Scientist: The target is a bacterial DUF2249 domain-containing protein: MTTPSPSPSPSPSAPDIVNAYPFDARGIARRFRHSAIFGALDALQPGEAMRFVNDHDPLPLLDQLRQRFEDRLVIEYRQREVGAIVIDFIVVA

The starting antibody Fv, numbered sequentially along each chain, is: VH: QVQLQQSGPRLVRPSQTLSLTCAISGDSINRQFRLWSWIRQSPSRGLEWLGRTFLATSWINDYAVSVKSRITVNPDTSRNQFTLQLNSVTPEDTALYYCAREVYIGDKLVFGYWGQGTLVTVSS VL: QSALTQPASVSGSPGQSITISCTGTSSDKGGLDQVSWYQQHPDKAPKVLLYDVSKRISGVSSRFSGSKSGNTASLTISGLQAEDQADYHCSSLTIITLWVFGGGTKLTVL

Co-folded model of the target and the binder:
Amino acid sequence: MTTPSPSPSPSPSAPDIVNAYPFDARGIARRFRHSAIFGALDALQPGEAMRFVNDHDPLPLLDQLRQRFEDRLVIEYRQREVGAIVIDFIVVA
Amino acid sequence: QVQLQQSGPRLVRPSQTLSLTCAISGDSINRQFRLWSWIRQSPSRGLEWLGRTFLATSWINDYAVSVKSRITVNPDTSRNQFTLQLNSVTPEDTALYYCAREVYIGDKLVFGYWGQGTLVTVSS
Amino acid sequence: QSALTQPASVSGSPGQSITISCTGTSSDKGGLDQVSWYQQHPDKAPKVLLYDVSKRISGVSSRFSGSKSGNTASLTISGLQAEDQADYHCSSLTIITLWVFGGGTKLTVL
Repeated sequence: MTTPSPSPSPSPSAPDIVNAYPFDARGIARRFRHSAIFGALDALQPGEAMRFVNDHDPLPLLDQLRQRFEDRLVIEYRQREVGAIVIDFIVVA
Repeated sequence: QVQLQQSGPRLVRPSQTLSLTCAISGDSINRQFRLWSWIRQSPSRGLEWLGRTFLATSWINDYAVSVKSRITVNPDTSRNQFTLQLNSVTPEDTALYYCAREVYIGDKLVFGYWGQGTLVTVSS
Repeated sequence: QSALTQPASVSGSPGQSITISCTGTSSDKGGLDQVSWYQQHPDKAPKVLLYDVSKRISGVSSRFSGSKSGNTASLTISGLQAEDQADYHCSSLTIITLWVFGGGTKLTVL
């Protein structure tokens, strides 16, 4: 019997995305990234998403986003590989 | 405050599986972006991070390259604990094993909470 | 094997300053080059002192300071005290958030 990672807990159904806007943090100076990301997310409406691209896995940012937006934001990894981190931040409320 | 309490056998025979449990109080494993790690320490290699589990949309595991083929870290949400399984052990896996919780300080990570440590000896 | 190299031991007398080095084996592999330092007394779990090279954890004495030059980070303990006798570990994260530790340094206060 293998004990792989437990089957993913059922999360709420993936929200429908009306528009996904690319946001490549790799081209933004580190000094401005936090403000730009949070400000852009504040401008989105329910059903819209930021398709976030980064050079490293931004775990602290994801924790901060969860704290700031709580259930209003769904965070979905699309790619999690060396040199290519892609995450959808989906506004749902 | 977060506390981590370890349990598990202290003697394991070569080729068997080392299994340890870390019980969590003062926090819930079922919260997103809480990072739950295993670290071991031996005189020859010092501290060695083995891997972690955390909840994003689904549970994600990250493992050190040196043990990736043999390690599993599993959450147990019903008991608020997480486990280490290390398969096919050899005497080189003899070490003091710690569970730990990584904490965020701004955009940085550190190991902020540690279990008490479990010395596991791999010997016939 | 450790990706970060520390001296095996360092010693000093009370009141002196000592420095413990932590050297990477490659130039910052394109990842986060953020060093943390841990103090470990016998039979205790490690305890974080510094993060992000030089930032102290709340409650840590200002006698502990950190710096980095090139591919080497340093922990400096000024006004050395008997209770500083412990093992010291450096650590860093790779670009994909995997941890590496140095081999550890035993500090003896003579």

Colleague: Every structure and effect here comes from a computed prediction, not a measurement.

Scientist: Does VH F54E/VL L32K favour binding or disfavour it?

Colleague: It strongly disfavours predicted binding. VH F54, in CDR-H2, rests against target L59, while VL L32, in CDR-L1, has no stable contact. The variant cannot be placed reliably. A charge beside that leucine is probably costly, though the swaps aren't separated.

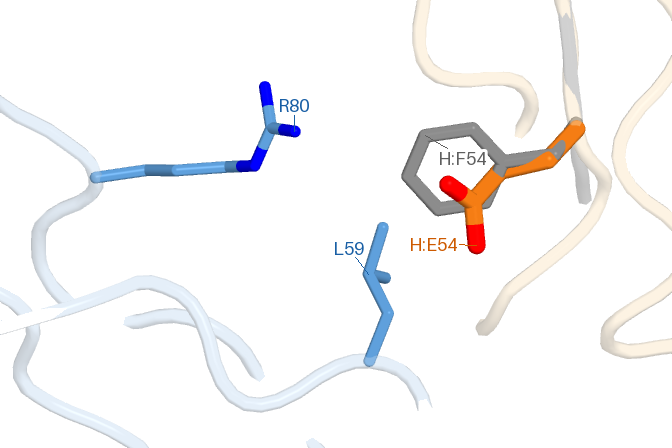
VH F54E overlaid on the baseline pose near target L59 and R80, with the old side chain gray, the new one orange and target residues blue. Throughout, dashed lines are the polar contacts of just the one model drawn; the text follows the consensus of the predictions, so the two can differ.

Scientist: Summarise the binding consequence of VH S58T.

Colleague: Essentially unaltered predicted binding. This CDR-H2 serine has no consistent partner, and threonine's extra methyl only brings a graze with target P8. Serine stays.

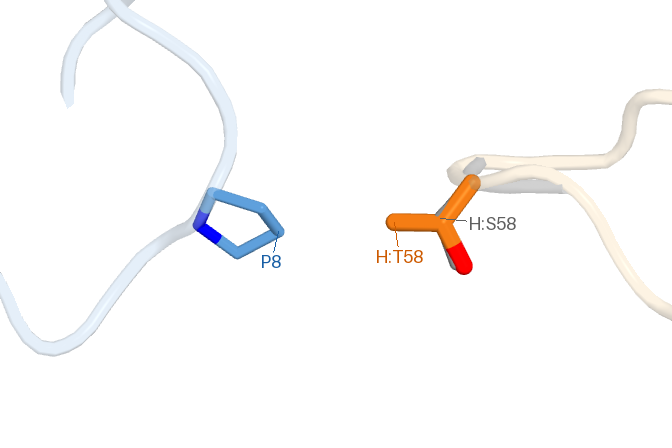
VH S58T beside target P8.

Scientist: What is the net effect of VH F33I?

Colleague: A large net loss in predicted binding. The CDR-H1 phenylalanine lies against target L62, D63 and I75, bridging a helix and a strand. With isoleucine no dependable pose emerges, suggesting that hydrophobicity alone cannot replace the flat ring.

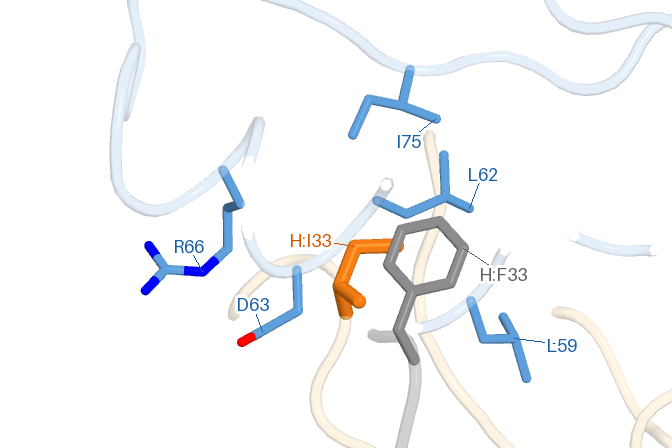
VH F33I with target L62, D63 and I75.

Scientist: Is binding worse or better with VH Q32Y/F33I?

Colleague: Worse, as modelled. VH Q32 hydrogen-bonds to target R66; tyrosine instead leans on R66 and bonds to target D71. VH I33 keeps target L62 and D63 but loses I75. The pose shifts, with VH A56 and T57 now hydrogen-bonding to target R66. Tyrosine softens the loss seen with isoleucine alone, perhaps through these new contacts, but the baseline stands.

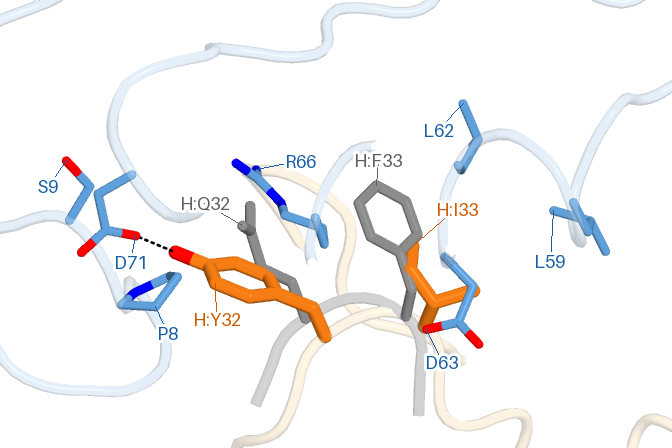
VH Q32Y/F33I with target L62, D63, R66 and D71.

Scientist: Is VH F33V worse at binding than the baseline?

Colleague: Yes, it's predicted to be worse. Of the ring's partners, the small valine reaches only target L62. The Fv shifts: VH Q32 trades target R66 for the backbone of L73 and I75, VH L35 leaves target L59, and VH R34 approaches the similarly charged target R66.

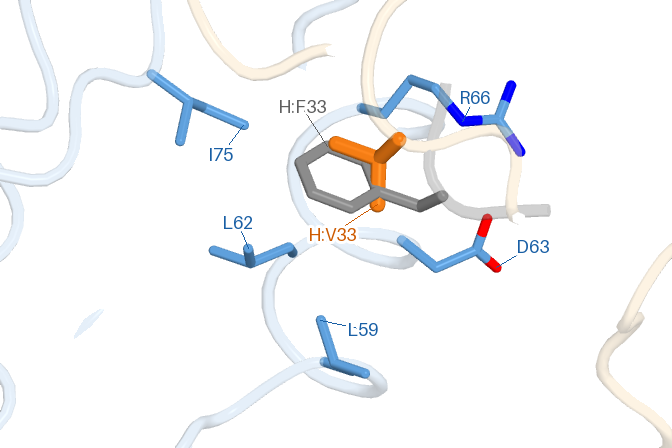
VH F33V with target L59, L62, D63, R66 and I75.

Scientist: Describe the change in predicted affinity from VH G106L.

Colleague: Predicted affinity holds about steady. The CDR-H3 glycine's backbone hydrogen-bonds to target Q64, whereas leucine merely brushes target P60 and Q64. That bond seems dispensable, but the swap isn't kept.

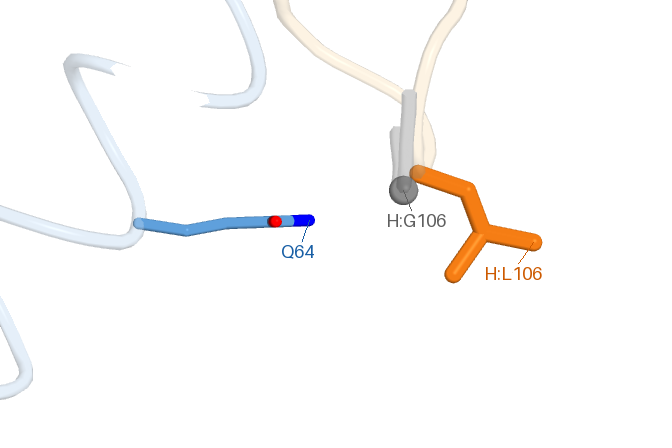
VH G106L beside target Q64.

Scientist: Does VL I96A favour binding or disfavour it?

Colleague: It favours predicted binding and becomes the baseline. In CDR-L3, isoleucine presses on target V82, which alanine hardly reaches. VL I95 also loses its backbone hydrogen bond to target D57, and VL T97 comes off target L59. However, VH R52 is no longer close to target R80, and easing that repulsion between positive charges may outweigh the losses.

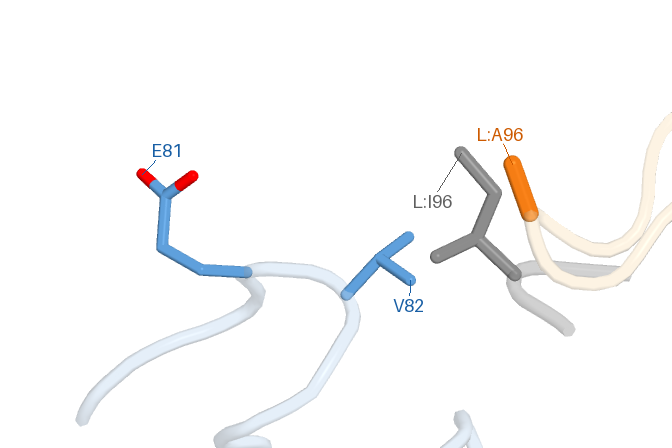
VL I96A with target E81 and V82.

Scientist: Summarise the consequence of VH T57F/VL I95H.

Colleague: Sharply reduced predicted binding. In the baseline, VH T57 in CDR-H2 hydrogen-bonds to the backbone of target I75 and touches E76, while VL I95 sits on target V82. The variant has no trustworthy pose. Phenylalanine lacks the hydroxyl and histidine is more polar than isoleucine, so either could be responsible.

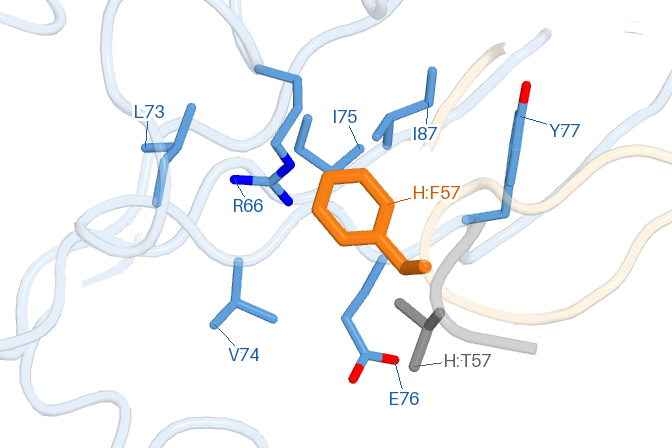
VH T57F overlaid on the baseline pose near target I75, E76 and Y77.

Scientist: What is the net effect of VH Y104W/D107R?

Colleague: A large net loss in computed binding. In CDR-H3, VH Y104 covers target L59, P60 and D63, and VH D107 skims target R30 and P60. The variant's placement is uncertain. Tryptophan may crowd the helix, or arginine may repel target R30; this pair can't tell us which.

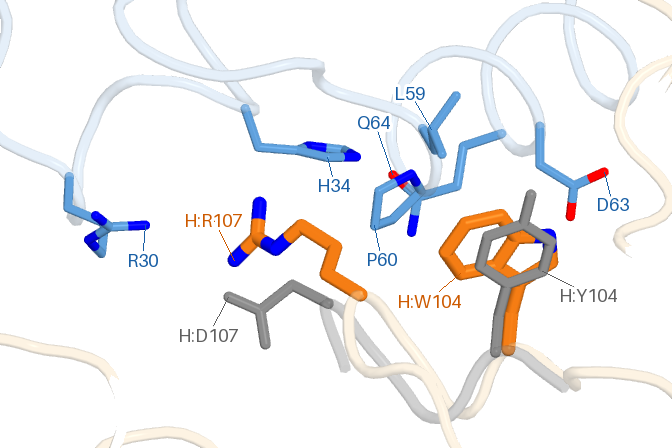
VH Y104W/D107R with target R30, L59, P60 and D63.

Scientist: Is binding worse or better with VH F33W?

Colleague: Worse, by prediction. Tryptophan retains target L62, D63 and I75 and adds L59 and R66, so the contacts alone don't explain it. Perhaps the larger ring fits less comfortably.

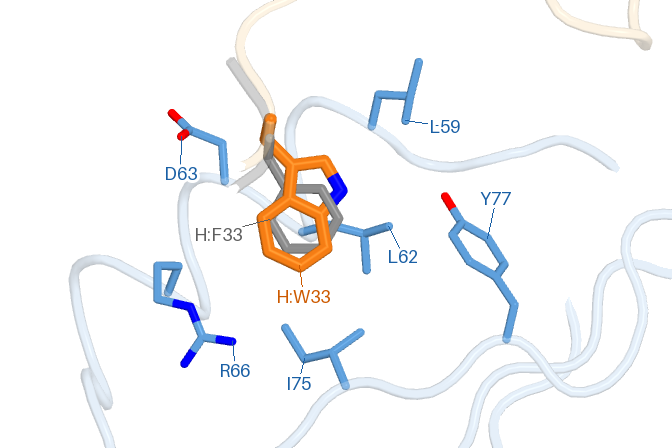
VH F33W with target L59, L62, D63, R66 and I75.

Scientist: Is VH G106E worse at binding than the baseline?

Colleague: No, they're predicted to be comparable. In this baseline glycine only grazes target P60 and Q64, and glutamate just grazes Q64. As with leucine, the side chain seems to find little to grip. Glycine stays.

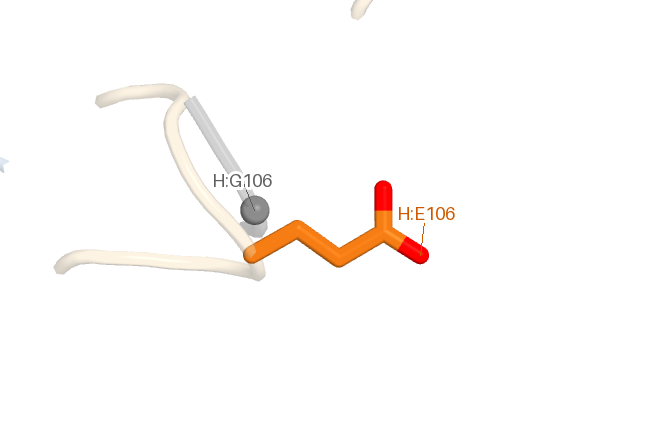
VH G106E, with no target residue close enough to be drawn.

Scientist: Describe the change in predicted affinity from VL K29V/Q34Y.

Colleague: Predicted affinity rises, and both CDR-L1 swaps join the baseline. Neither original residue has a lasting target contact, nor does the valine, and the tyrosine only brushes target P60. So little contact doesn't account for the gain, and neither swap can be credited alone.

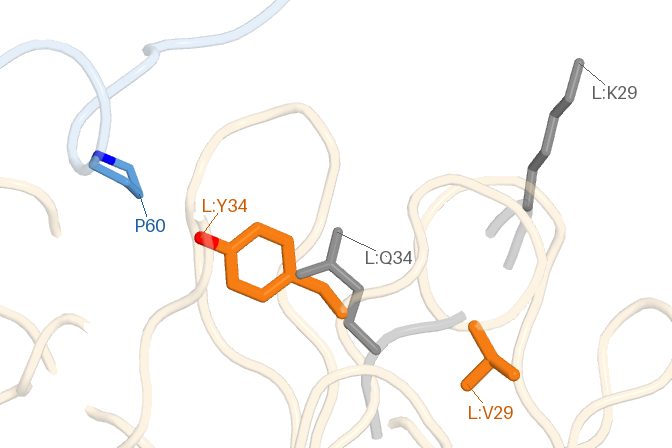
VL K29V/Q34Y with target P60.

Scientist: Does VH Q32P/I60G favour binding or disfavour it?

Colleague: It heavily disfavours modelled binding. VH Q32 hydrogen-bonds to target R66, and VH I60, in CDR-H2, lies against the target's strand residues Y77 and R80. No reliable pose remains after the swaps. Proline removes the side-chain amide and constrains the backbone, while glycine removes the packing surface; either might do the damage.

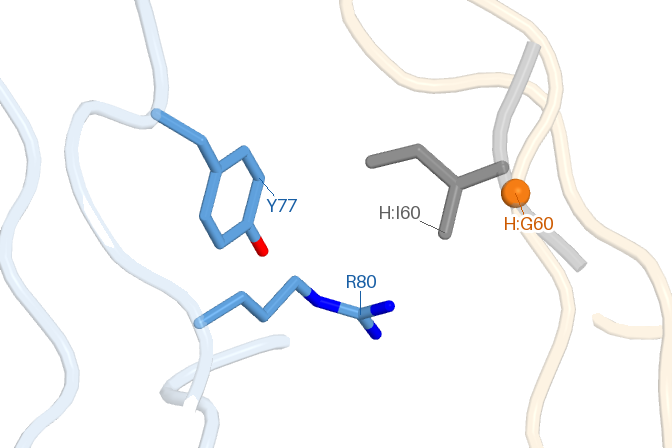
VH I60G with target Y77 and R80.

Scientist: Summarise the consequence of VH F33L.

Colleague: Reduced predicted binding. Leucine holds target L62 but gives up D63 and I75. Together with isoleucine, valine and tryptophan, this suggests the site suits phenylalanine's particular size and shape.

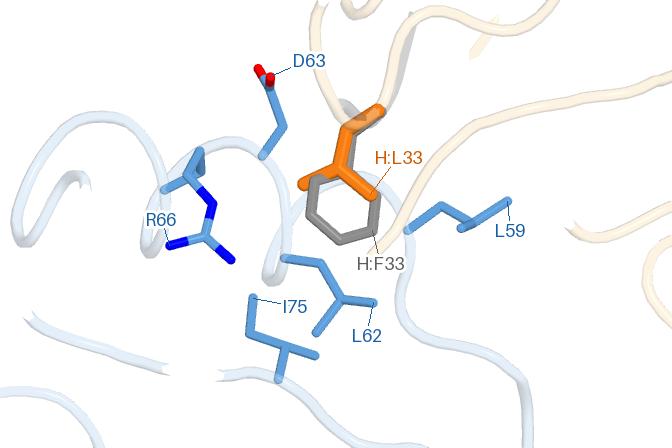
VH F33L with target L62, D63 and I75.

Scientist: What is the net effect of VH Y104T?

Colleague: A net gain in predicted binding, making this the baseline. Where tyrosine lies across target L59, P60 and D63, threonine keeps P60 and hydrogen-bonds to D63. VH D107 gains a salt bridge to target R30 and VH L109 settles on target P60, though VH T57 leaves target E76. The smaller side chain may let CDR-H3 seat more closely.

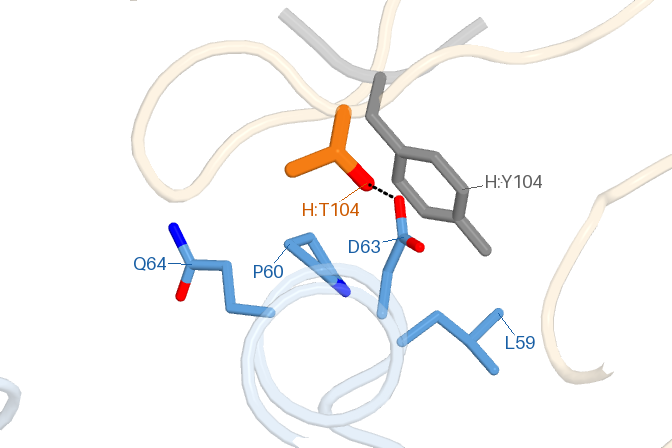
VH Y104T with target L59, P60, D63 and Q64.

Scientist: Is binding worse or better with VH K108G?

Colleague: Neither; the prediction is about unchanged. This CDR-H3 lysine puts a positive charge near target R30, whereas glycine just skims target P60. VL L32 and Y34 gain contact with target H56, but VH D107 loses its salt bridge and VH L109 leaves target L59. These changes may cancel, and lysine stays.

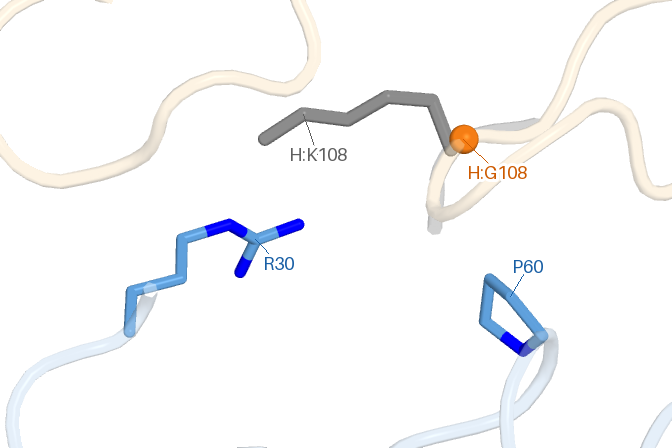
VH K108G with target R30 and P60.

Scientist: Is VH L35V/R52V worse at binding than the baseline?

Colleague: Yes, far worse, as predicted. VH L35, in CDR-H1, rests on target L59, which the shorter valine scarcely reaches. At VH 52, in CDR-H2, valine loses arginine's faint touch on that same leucine. VH F33 comes off target D63, VL I95 leaves target V82, and VH D62 now lies near the similarly negative target D57. Looser packing and repulsion may both contribute, but neither swap is isolated.

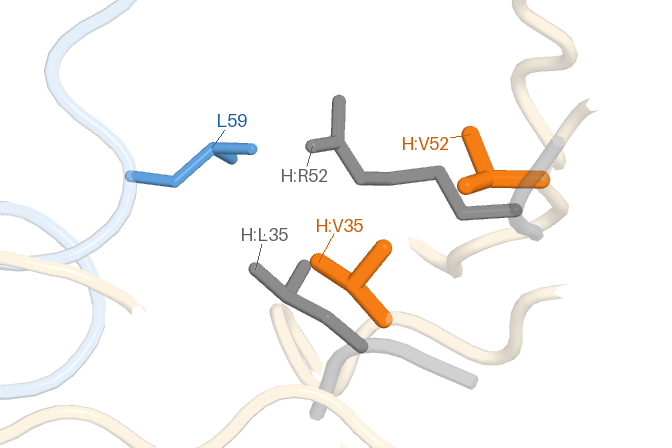
VH L35V/R52V with target L59.

Scientist: Which design is best overall?

Colleague: The one carrying VH Y104T and VL K29V/Q34Y/I96A. Its interface is confidently modelled, and its predicted binding is far better than the start's: VH: QVQLQQSGPRLVRPSQTLSLTCAISGDSINRQFRLWSWIRQSPSRGLEWLGRTFLATSWINDYAVSVKSRITVNPDTSRNQFTLQLNSVTPEDTALYYCAREVTIGDKLVFGYWGQGTLVTVSS VL: QSALTQPASVSGSPGQSITISCTGTSSDVGGLDYVSWYQQHPDKAPKVLLYDVSKRISGVSSRFSGSKSGNTASLTISGLQAEDQADYHCSSLTIATLWVFGGGTKLTVL

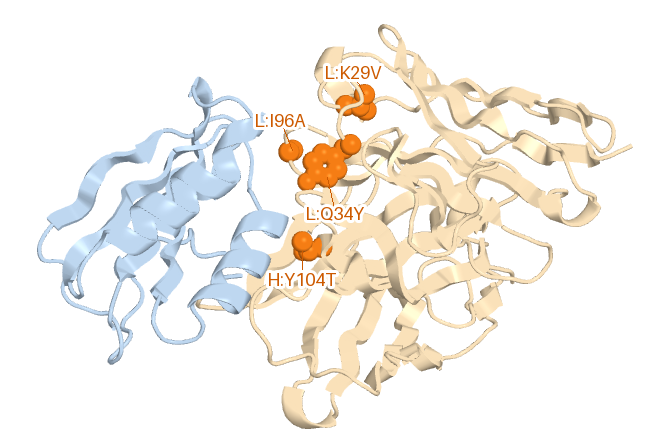
The final complex, with the target pale blue, the binder pale orange and side chains that differ from the start as orange spheres.

Scientist: What does this target want from a binder?

Colleague: The predictions favour well-fitted hydrophobic side chains against its helix: phenylalanine at VH 33 on target L62, D63 and nearby I75, with VH L35, F54 and L109 around target L59. They prefer the small hydrogen-bonding threonine at VH 104, alanine at VL 96, and VL V29 and Y34 as a pair. Nonpolar contact continues with VH I60 on target Y77 and R80, and VL I95 on target V82.

Polar partners complete the modelled site: VH Q32 for target R66, VH R34 for target D63, VH D62 for target R80, and VH D107 and VL D52 for target R30. The swaps at VH 58, 106 and 108 make little difference.

Avoid aliphatic or bulkier replacements for VH F33. Less certainly, because the evidence comes from paired swaps, avoid acidic or shortened side chains at VH 35 and 54 beside target L59, more positive charge near target R30, and stripping the side chain from VH I60.